Client: The target is a PaaI family thioesterase from Rubrobacter.

Target sequence: MPPSDLPDPGGAARALGIELQEASRERAIASMDIGERHLGPDGALDWGALVSLSWAAARAGACFNRSPSRATRPSGLDARHPRPARAGQTLTATATPRYVGLDRQLWEVEVRDEGGSLVCACRCDFGPEPGQTR
Starting binder sequence: GLNYIYRSGNGHLHVAEIDEYFMLIAAWIFPDTGEVHLRVDFVPRSEVSDEEAIRLGKERLEAFLKEANQ

Structure prediction before any mutation:
């Protein structure tokens, strides 16, 4: 898909400076430059900001599968041992599908720094909108 | 918007907003290694109040901690 046709990442993503770099049925890439607004009290990247970046990438990919998949409502995200990240770094989240079905999608996201080191690996689960089943 | 933090032992909860959802971010910090596991639930903001989101977050954290200790 051409870059000019990338979906809108949404208001919260824009507020955090999250930018979609690529989005398709098979892959989505988002990036975020870490600034002071992303930091927790300890000066490291807040987990909410990290989750938001990961979610933005996974949601974009999941939404490209909307036809025929109805599973575009986020239901959960799991992550193991996120590494600290600091202001001045740029993080890139790369989301790839592990499973795409009519009523469930599972996307894997790897968040890496500029050097390619893994900051976080997570899995994002999607299910159907409740109103769509009525 | 809502930005609530709660800590209990090695468990941490952060309830925050992302677009039309609350994010209920539960974390367990393993005492031996310092390893952190996160589990996040998304709940539509149209379905619950701020107070209910916090209560749900604490319930989810408790369940997660129980699983993590097994």
């Amino acid at each position: 898909m051409p870059p000019s046709d990338l979906p809108d990442p949404g208001g919260a993503a824009r507020a955090l400076g999250i930018e979609l770099q690529e989005a398709s049925r098979e892959r989505a890439i988002a990036s975020m430059d870490i600034g002071e607004r992303h930091l927790g009290p300890d000066g490291a990247l807040d987990w909410g900001a990290l989750v938001s970046l990961s979610w933005a990438a996974a949601r974009a990919g999941a939404c490209f599968n909307r036809s025929p998949s109805r599973a575009t409502r986020p239901s959960g995200l799991d992550a193991r041992h996120p590494r600290p990240a600091r202001a001045g770094q740029t993080l890139t989240a790369t989301a790839t599908p592990r499973y795409v079905g009519l009523d469930r999608q599972l996307w894997e996201v790897e968040v890496r720094d500029e050097g390619g080191s893994l900051v976080c690996a997570c899995r994002c689960d999607f299910g159907p909108e409740p109103g769509q089943t009525r | 918007g809502l930005n609530y933090i709660y800590r209990s032992g090695n468990g941490h909860l952060h309830v925050a907003e992302i677009d039309e959802y609350f994010m209920l971010i539960a974390a367990w910090i393993f005492p031996d290694t310092g390893e952190v596991h996160l589990r996040v639930d998304f709940v539509p903001r149209s379905e619950v109040s701020d107070e209910e989101a916090i209560r749900l977050g604490k319930e989810r954290l408790e369940a997660f901690l129980k699983e993590a200790n097994q």

Consultant: The structures and binding effects discussed here are all computed, not measured, and they may be wrong.

Client: Trial 1 makes two mutations in the starting binder: D to E at position 19, in a loop, and V to Y at position 40, on strand 4. What happens?

Consultant: The pair is predicted to diminish binding by a large margin, so the starting binder remains the current lead. There, D19 forms a salt bridge with target R59 and a hydrogen bond to the backbone of target A12. V40 packs on target V51 and L77 and pairs with L77 backbone to backbone. With both mutations the model no longer settles on one placement, so the new contacts can't be read. Y is much bulkier than V, which may be part of the trouble, but the trial doesn't separate the two changes.

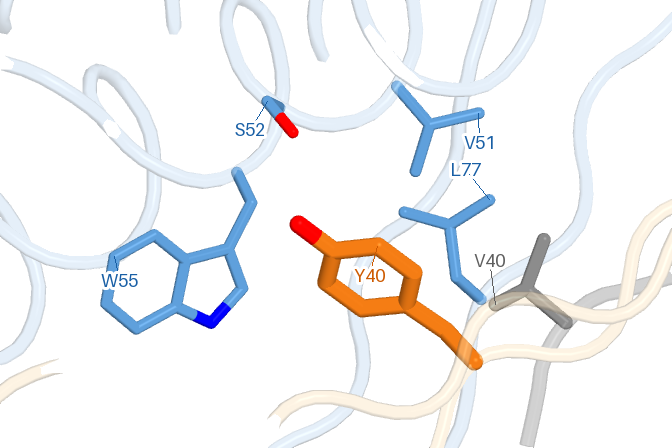
V to Y at position 40, with target residues V51, S52, W55 and L77; the old side chain is gray, the new one orange and the target blue. Only one of the repeated predictions is pictured each time, with dashes for its possible hydrogen bonds; a bond that most other predictions lack is treated as absent in the text.

Client: Trial 2 goes back to the current lead and mutates H to F at position 14, on strand 2, and D to N at position 41, on strand 4. Does that help?

Consultant: This version is predicted to bind worse, and the current lead stays. H14 has only slight contact with target D46 and G48, while F14 packs on target W47 instead. Position 41 touches target S75 faintly before and after. Elsewhere, the binder's P44 loses its packing on target R73. One possible reason is that F's side chain cannot hydrogen-bond with the charged D46 nearby.

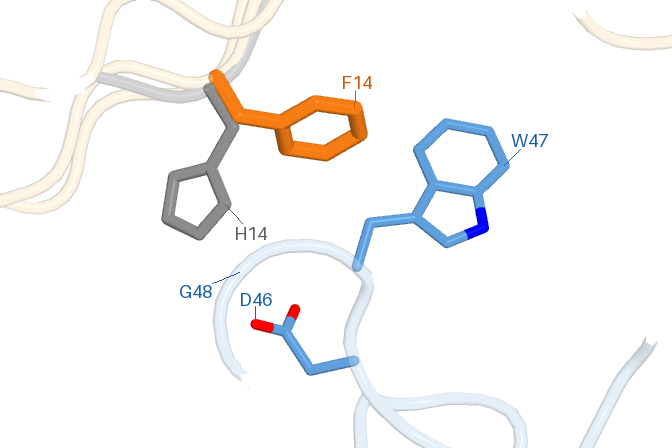
H to F at position 14, with target residues D46, W47 and G48.

Client: In trial 3, Y becomes F at position 21, on strand 3, and H becomes A at position 37, on strand 4. How does the pair do?

Consultant: A predicted loss, of ordinary size, so neither mutation is kept. F21 still packs on target P74 and adds target W55, so that contact list actually grows. H37 packs on target R80, whereas A37 only grazes target A79, and the binder's L38 lets go of target P82. A's side chain is probably too small to replace what H offers R80, though the loss can't be pinned on either mutation alone.

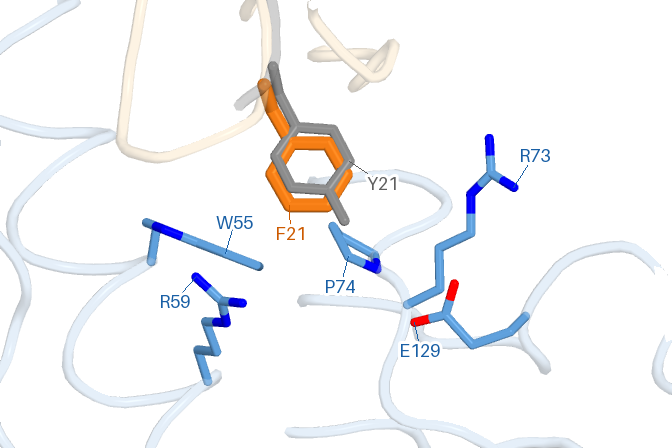
Y to F at position 21, with target residues W55, R59, R73, P74 and E129.

Client: Trial 4 takes D to Q at position 19, in the loop, and L to V at position 38, in the middle of strand 4. What is the prediction?

Consultant: The modelled interaction gets much weaker, and the current lead is unchanged. Q19 packs on target R59 and hydrogen-bonds to it, but the salt bridge is gone, as is the bond to the backbone of A12. L38 packs on target W47, A79 and P82; V38 keeps only the backbone pairing with A79. The binder's I29 picks up W47, while V36 loses one of its backbone hydrogen bonds to target H81. V is smaller than L, which likely explains the missing packing at 38.

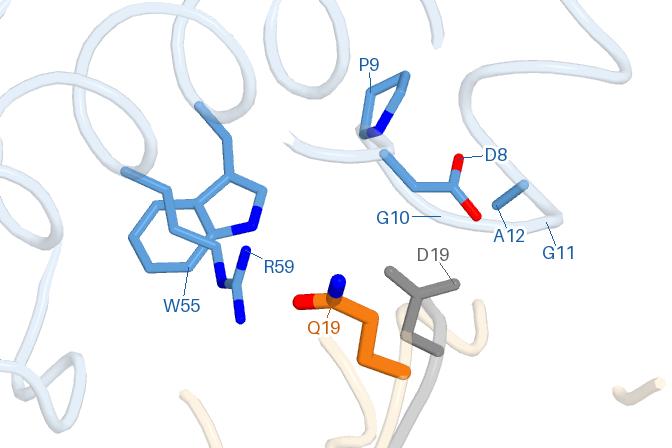
D to Q at position 19, with target residues D8, P9, G10, G11, A12, W55 and R59.

Client: Trial 5 tries H to Q at position 14, on strand 2, with E to D at position 35, on strand 4. Where does that land?

Consultant: It is expected to be a stronger binder, so both mutations carry forward and this becomes the current lead. Q14 hydrogen-bonds to target D46 and to the backbone of target G48, where H14 made only slight contact. D35 still packs on target H81, as E35 did, and adds a hydrogen bond to it. The binder's I25 now packs on target V51, although V36 loses one backbone hydrogen bond to H81. Q's polar side chain plausibly suits D46, but the gain belongs to the pair.

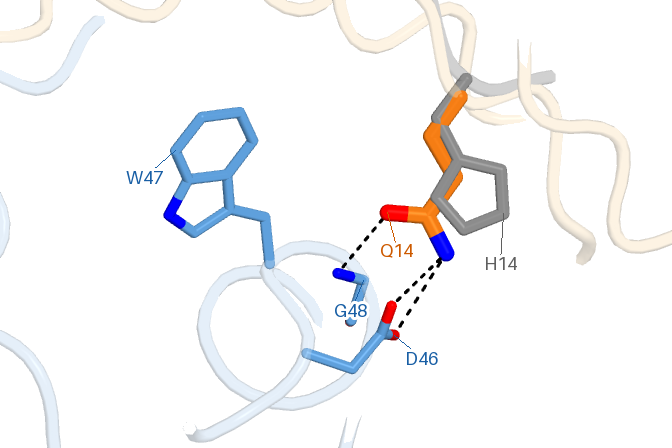
H to Q at position 14, with target residues D46, W47 and G48.

Client: Starting from that new lead, trial 6 mutates I to L at position 18, on strand 2, and Y to K at position 21, on strand 3. What changes?

Consultant: Binding is predicted to fall sharply, and the mutations are dropped. I18 packs on target S52 and W55, and Y21 on target R73 and P74; neither replacement holds a steady contact. The whole binder shifts, costing H12 its packing on W47 and Q14 both its hydrogen bonds. New packing by the binder's F22 on R73, and by its R39 on target G76 and L77, doesn't make up for this in the prediction. K21 would bring positive charge towards R73, a likely source of repulsion.

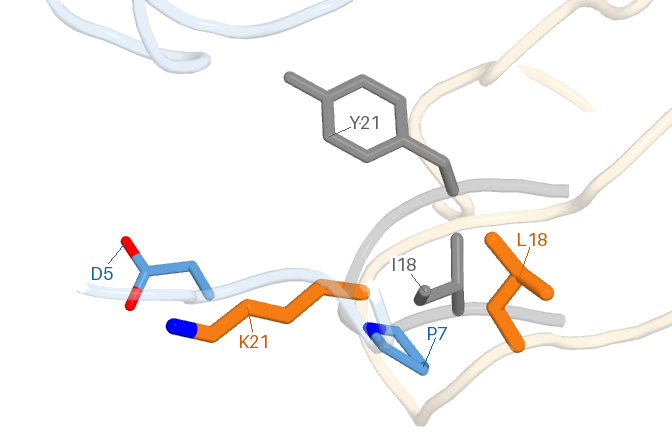
I to L at position 18 and Y to K at position 21, with the old binder laid onto the new pose and target residues D5 and P7 drawn.

Client: Trial 7 mutates F to D at position 30, on strand 3, and V to P at position 36, on strand 4. Better or worse?

Consultant: These two together are predicted to boost binding, so both are kept and the current lead moves on again. Position 30 has no steady contact with the target, as F or as D. P36 keeps what V36 had: packing on target W47 and P82, and backbone pairing with H81. The binder's H37 gains a hydrogen bond to target D78, while L38 gives up its packing on A79. The contacts say little about why the pair helps.

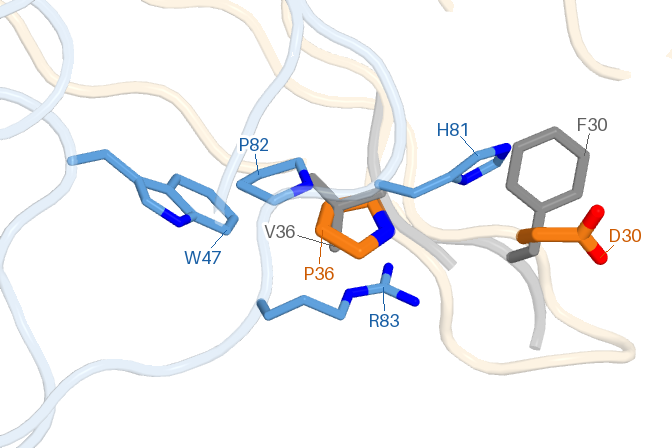
F to D at position 30 and V to P at position 36, with target residues W47, H81, P82 and R83.

Client: Trial 8 makes two small changes on strand 3 of this lead: I to V at position 25 and I to L at position 29. Do they matter?

Consultant: They do in the model, where the design is predicted to bind worse, so the current lead holds. V25 still packs on target V51, just as I25 does. L29 packs on W47, which I29 only brushes, and the binder's L38 recovers its packing on A79. On contacts alone this looks like a small improvement, so they don't explain the result.

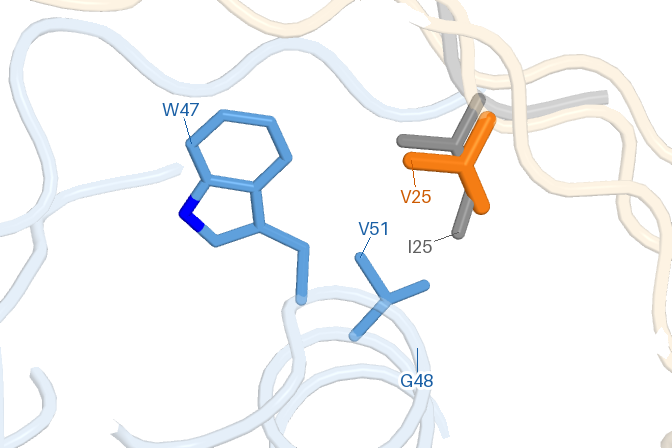
I to V at position 25, with target residues W47, G48 and V51.

Client: In trial 9, A becomes Y at position 27, on strand 3, and L becomes F at position 38, on strand 4. What does the extra bulk do?

Consultant: It comes with a large predicted loss, and the lead stays put. Y27 packs on W47, as A27 does. F38 gives up W47 but keeps P82 and the backbone pairing with A79, and adds packing on V51 and A79. The binder's E47 also gains a salt bridge with R73. Against that, H12 loses W47, D19 loses its bond to the backbone of A12, and P36 loses its backbone pairing with H81. The larger rings may be crowding their neighbours.

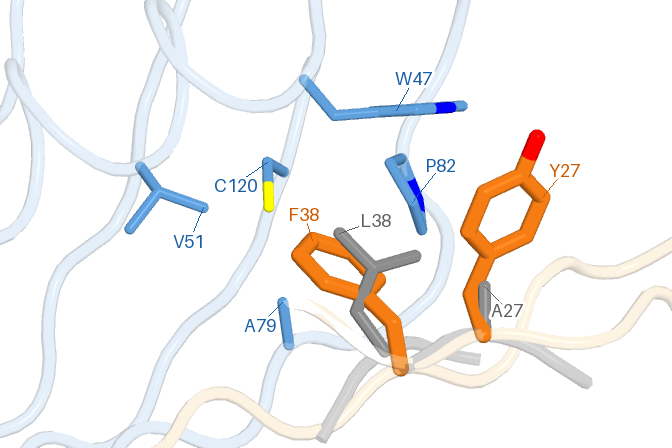
A to Y at position 27 and L to F at position 38, with target residues W47, V51, A79, P82 and C120.

Client: Trial 10 mutates I to V at position 18, on strand 2, and P to Q at position 36, on strand 4. How does it compare?

Consultant: It is expected to be a weaker binder than the current lead, which therefore stands. V18 keeps W55 but loses S52. Q36 retains all of P36's contacts and adds a hydrogen bond to W47. The binder's D19 now packs on A12 and L38 on A79, but H37 loses its bond to D78 and F42 its packing on L77. V is smaller than I, which may be why position 18 reaches less of the target.

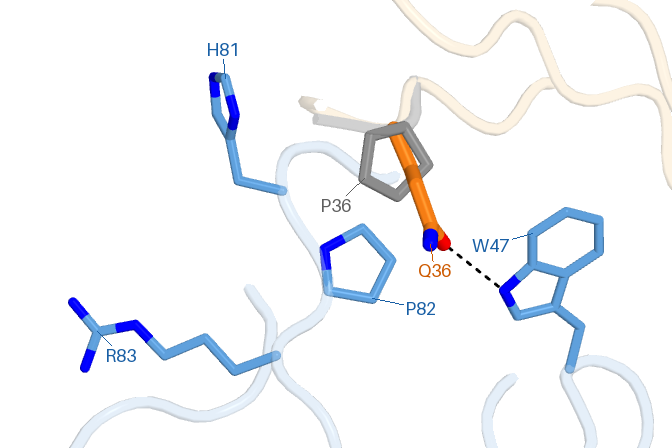
P to Q at position 36, with target residues W47, H81, P82 and R83.

Client: Trial 11 puts R in place of D at position 19, in the loop, and N in place of L at position 38, on strand 4. What comes of it?

Consultant: Predicted binding drops heavily, and neither mutation is adopted. The lead's D19 bridges to R59 and bonds to the backbone of A12, while L38 packs on W47 and P82 and pairs with the backbone of A79. The variant gets no dependable placement, so its own contacts are unknown. R19 would set positive charge near target R59, a probable problem, but N38 could be just as much to blame.

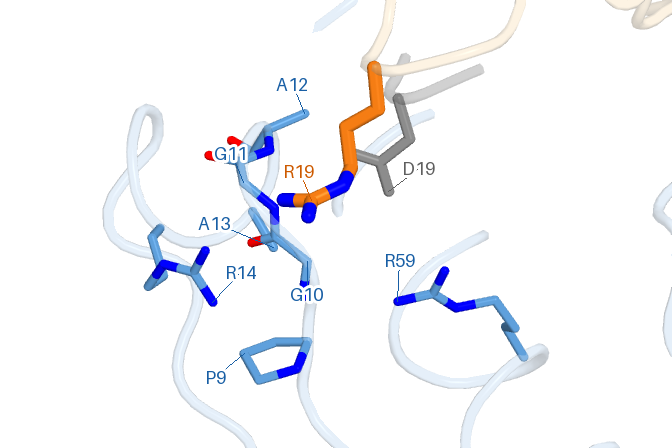
D to R at position 19, with the variant laid onto the earlier design's pose and target residues P9, G10, G11, A12, A13, R14 and R59 drawn.

Client: Trial 12 mutates D to G at the same loop position, 19, and R to K at position 60, on helix 1. And this time?

Consultant: Predicted binding is about the same, so the current lead is retained. G19 barely meets A12, and both the salt bridge and the backbone bond are gone. Position 60 has no steady target contact either way. The binder's H37 also loses its contacts with D78 and R80, while I18 gains packing on target A12 and A13. That new packing may offset the losses; at the least, D19's contacts look less essential than they first appear.

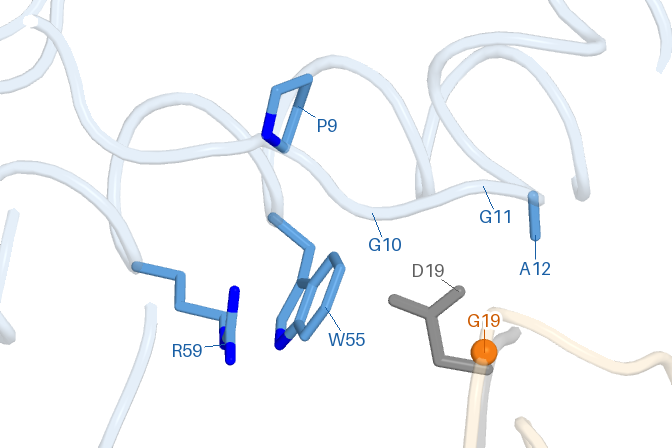
D to G at position 19, with target residues P9, G10, G11, A12, W55 and R59.

Client: Trial 13 changes two neighbours on strand 4: V to L at position 40 and D to E at position 41. Are such mild swaps tolerated?

Consultant: Not in the prediction: the modelled interaction gets far weaker, and the lead remains. L40 keeps every contact V40 has, with V51 and L77, and position 41 still only skims S75. The binder's L38 gains A79, but I25 loses V51 and H37 loses its bond to D78. Both new side chains are slightly larger, so a tight fit is a possible cause, though the contacts don't settle it.

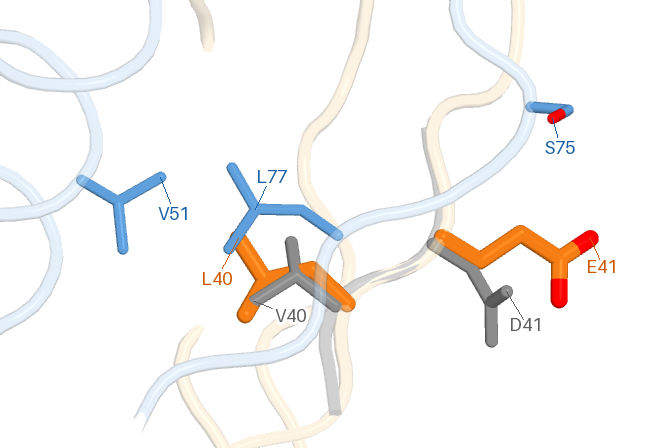
V to L at position 40 and D to E at position 41, with target residues V51, S75 and L77.

Client: Trial 14 pairs D to K at position 19, in the loop, with P to Y at position 36, on strand 4. What does the model say?

Consultant: A large predicted loss, so the current lead is kept. K19 packs on target G10 and W55 but sits close to R59, and these like charges probably repel each other. Y36 keeps P36's contacts with W47, P82 and H81. The binder's L38 gains A79 and E47 gains a salt bridge with R73, while H37 loses its bond to D78. How much each mutation costs stays open.

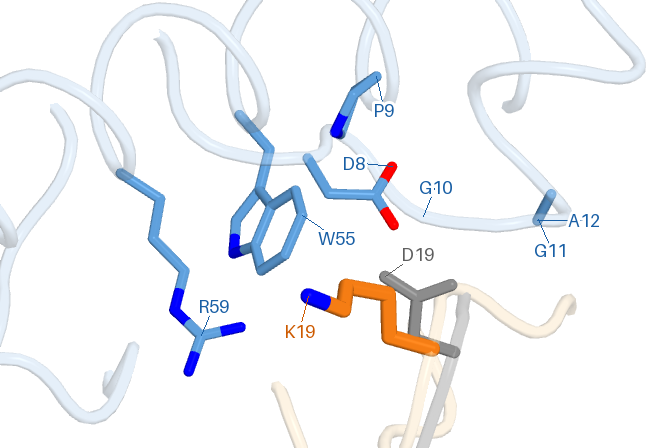
D to K at position 19, with target residues D8, P9, G10, G11, A12, W55 and R59.

Client: Trial 15 mutates H to L at position 12, on strand 2, and F to Q at position 42, on strand 4. What is the effect?

Consultant: The double mutant is predicted to bind much worse, leaving the lead in place. L12 still packs on W47. F42 packs on W55, P74, G76 and L77, whereas Q42 has only faint contact with W55 and P74. The binder's I18 also loses S52 and W55, and Q14 its bond to the backbone of G48; D19's new packing on A12 is the one gain. Polar Q is probably a poor stand-in for a greasy aromatic ring here.

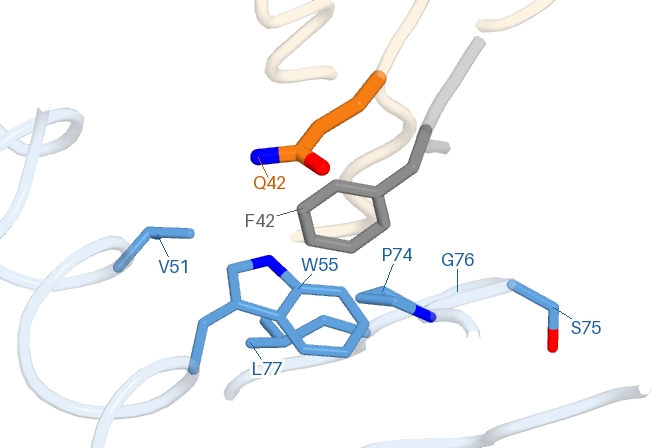
F to Q at position 42, with target residues V51, W55, P74, S75, G76 and L77.

Client: Trial 16 places L at two strand 3 positions, replacing Y at 21 and M at 23. Does that hold up?

Consultant: It is predicted to diminish binding, so the current lead is unchanged. L21 moves its packing to W55 and loses R73 and P74. M23 packs on G48 and V51, while L23 only touches V51 lightly. The binder's I18 loses S52, I25 loses V51 and H37 loses its bond to D78. L lacks Y's aromatic ring, which may explain the loss of R73 and P74.

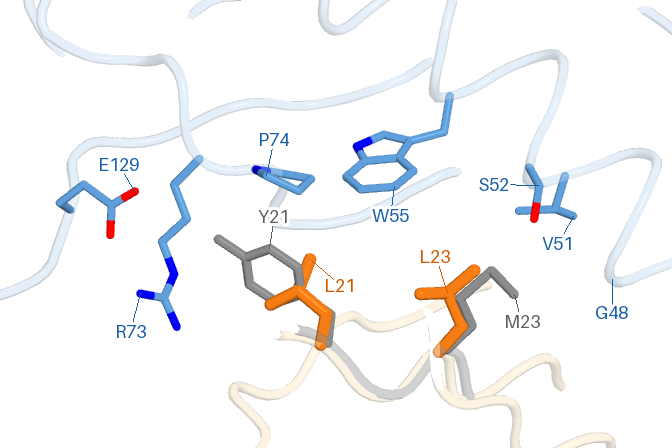
Y to L at position 21 and M to L at position 23, with target residues G48, V51, S52, W55, R73 and P74 and E129.

Client: That was the last trial. Which design comes out on top?

Consultant: The lead from trial 7 is predicted to bind better than the starting binder. It carries H to Q at position 14, F to D at position 30, E to D at position 35 and V to P at position 36.

Final binder sequence: GLNYIYRSGNGHLQVAEIDEYFMLIAAWIDPDTGDPHLRVDFVPRSEVSDEEAIRLGKERLEAFLKEANQ

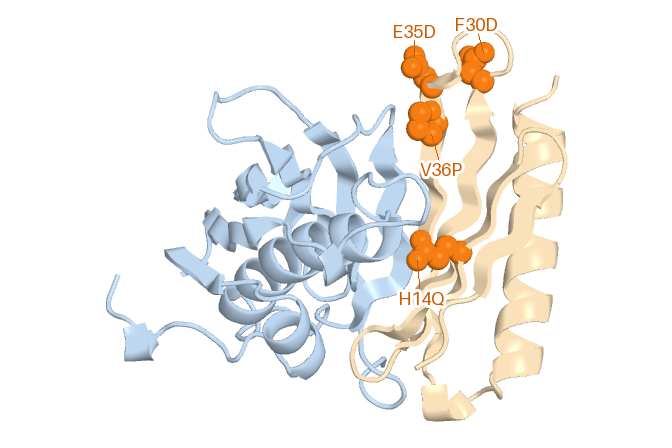
The whole final complex, with the target in pale blue, the binder in pale orange and the side chains that differ from the start as orange spheres.

Client: So what does this target want from a binder?

Consultant: The predictions favor a snug, mostly greasy strand surface with polar groups at its edges. At the centre, L38 and V40 cover target W47, V51, L77 and P82. Every replacement tried at either position came with a large predicted loss, always alongside another mutation, so keeping both is the cautious choice. I18 and F42 cover W55, and the model favors I and an aromatic ring there. Y21 suits R73 and P74; F, L and K all came in weaker pairs, and K adds unwelcome positive charge.

At the edges, Q14 suits D46 and the backbone of G48 better than F appears to, and D35 suits H81. P36 is favored over Q and Y, though no trial isolates it. At position 19, avoid K and R, which face R59's like charge. D is a reasonable choice, but the G variant's similar result means its salt bridge may not be vital. Finally, extra contacts don't guarantee a better prediction: several weaker variants kept or gained them.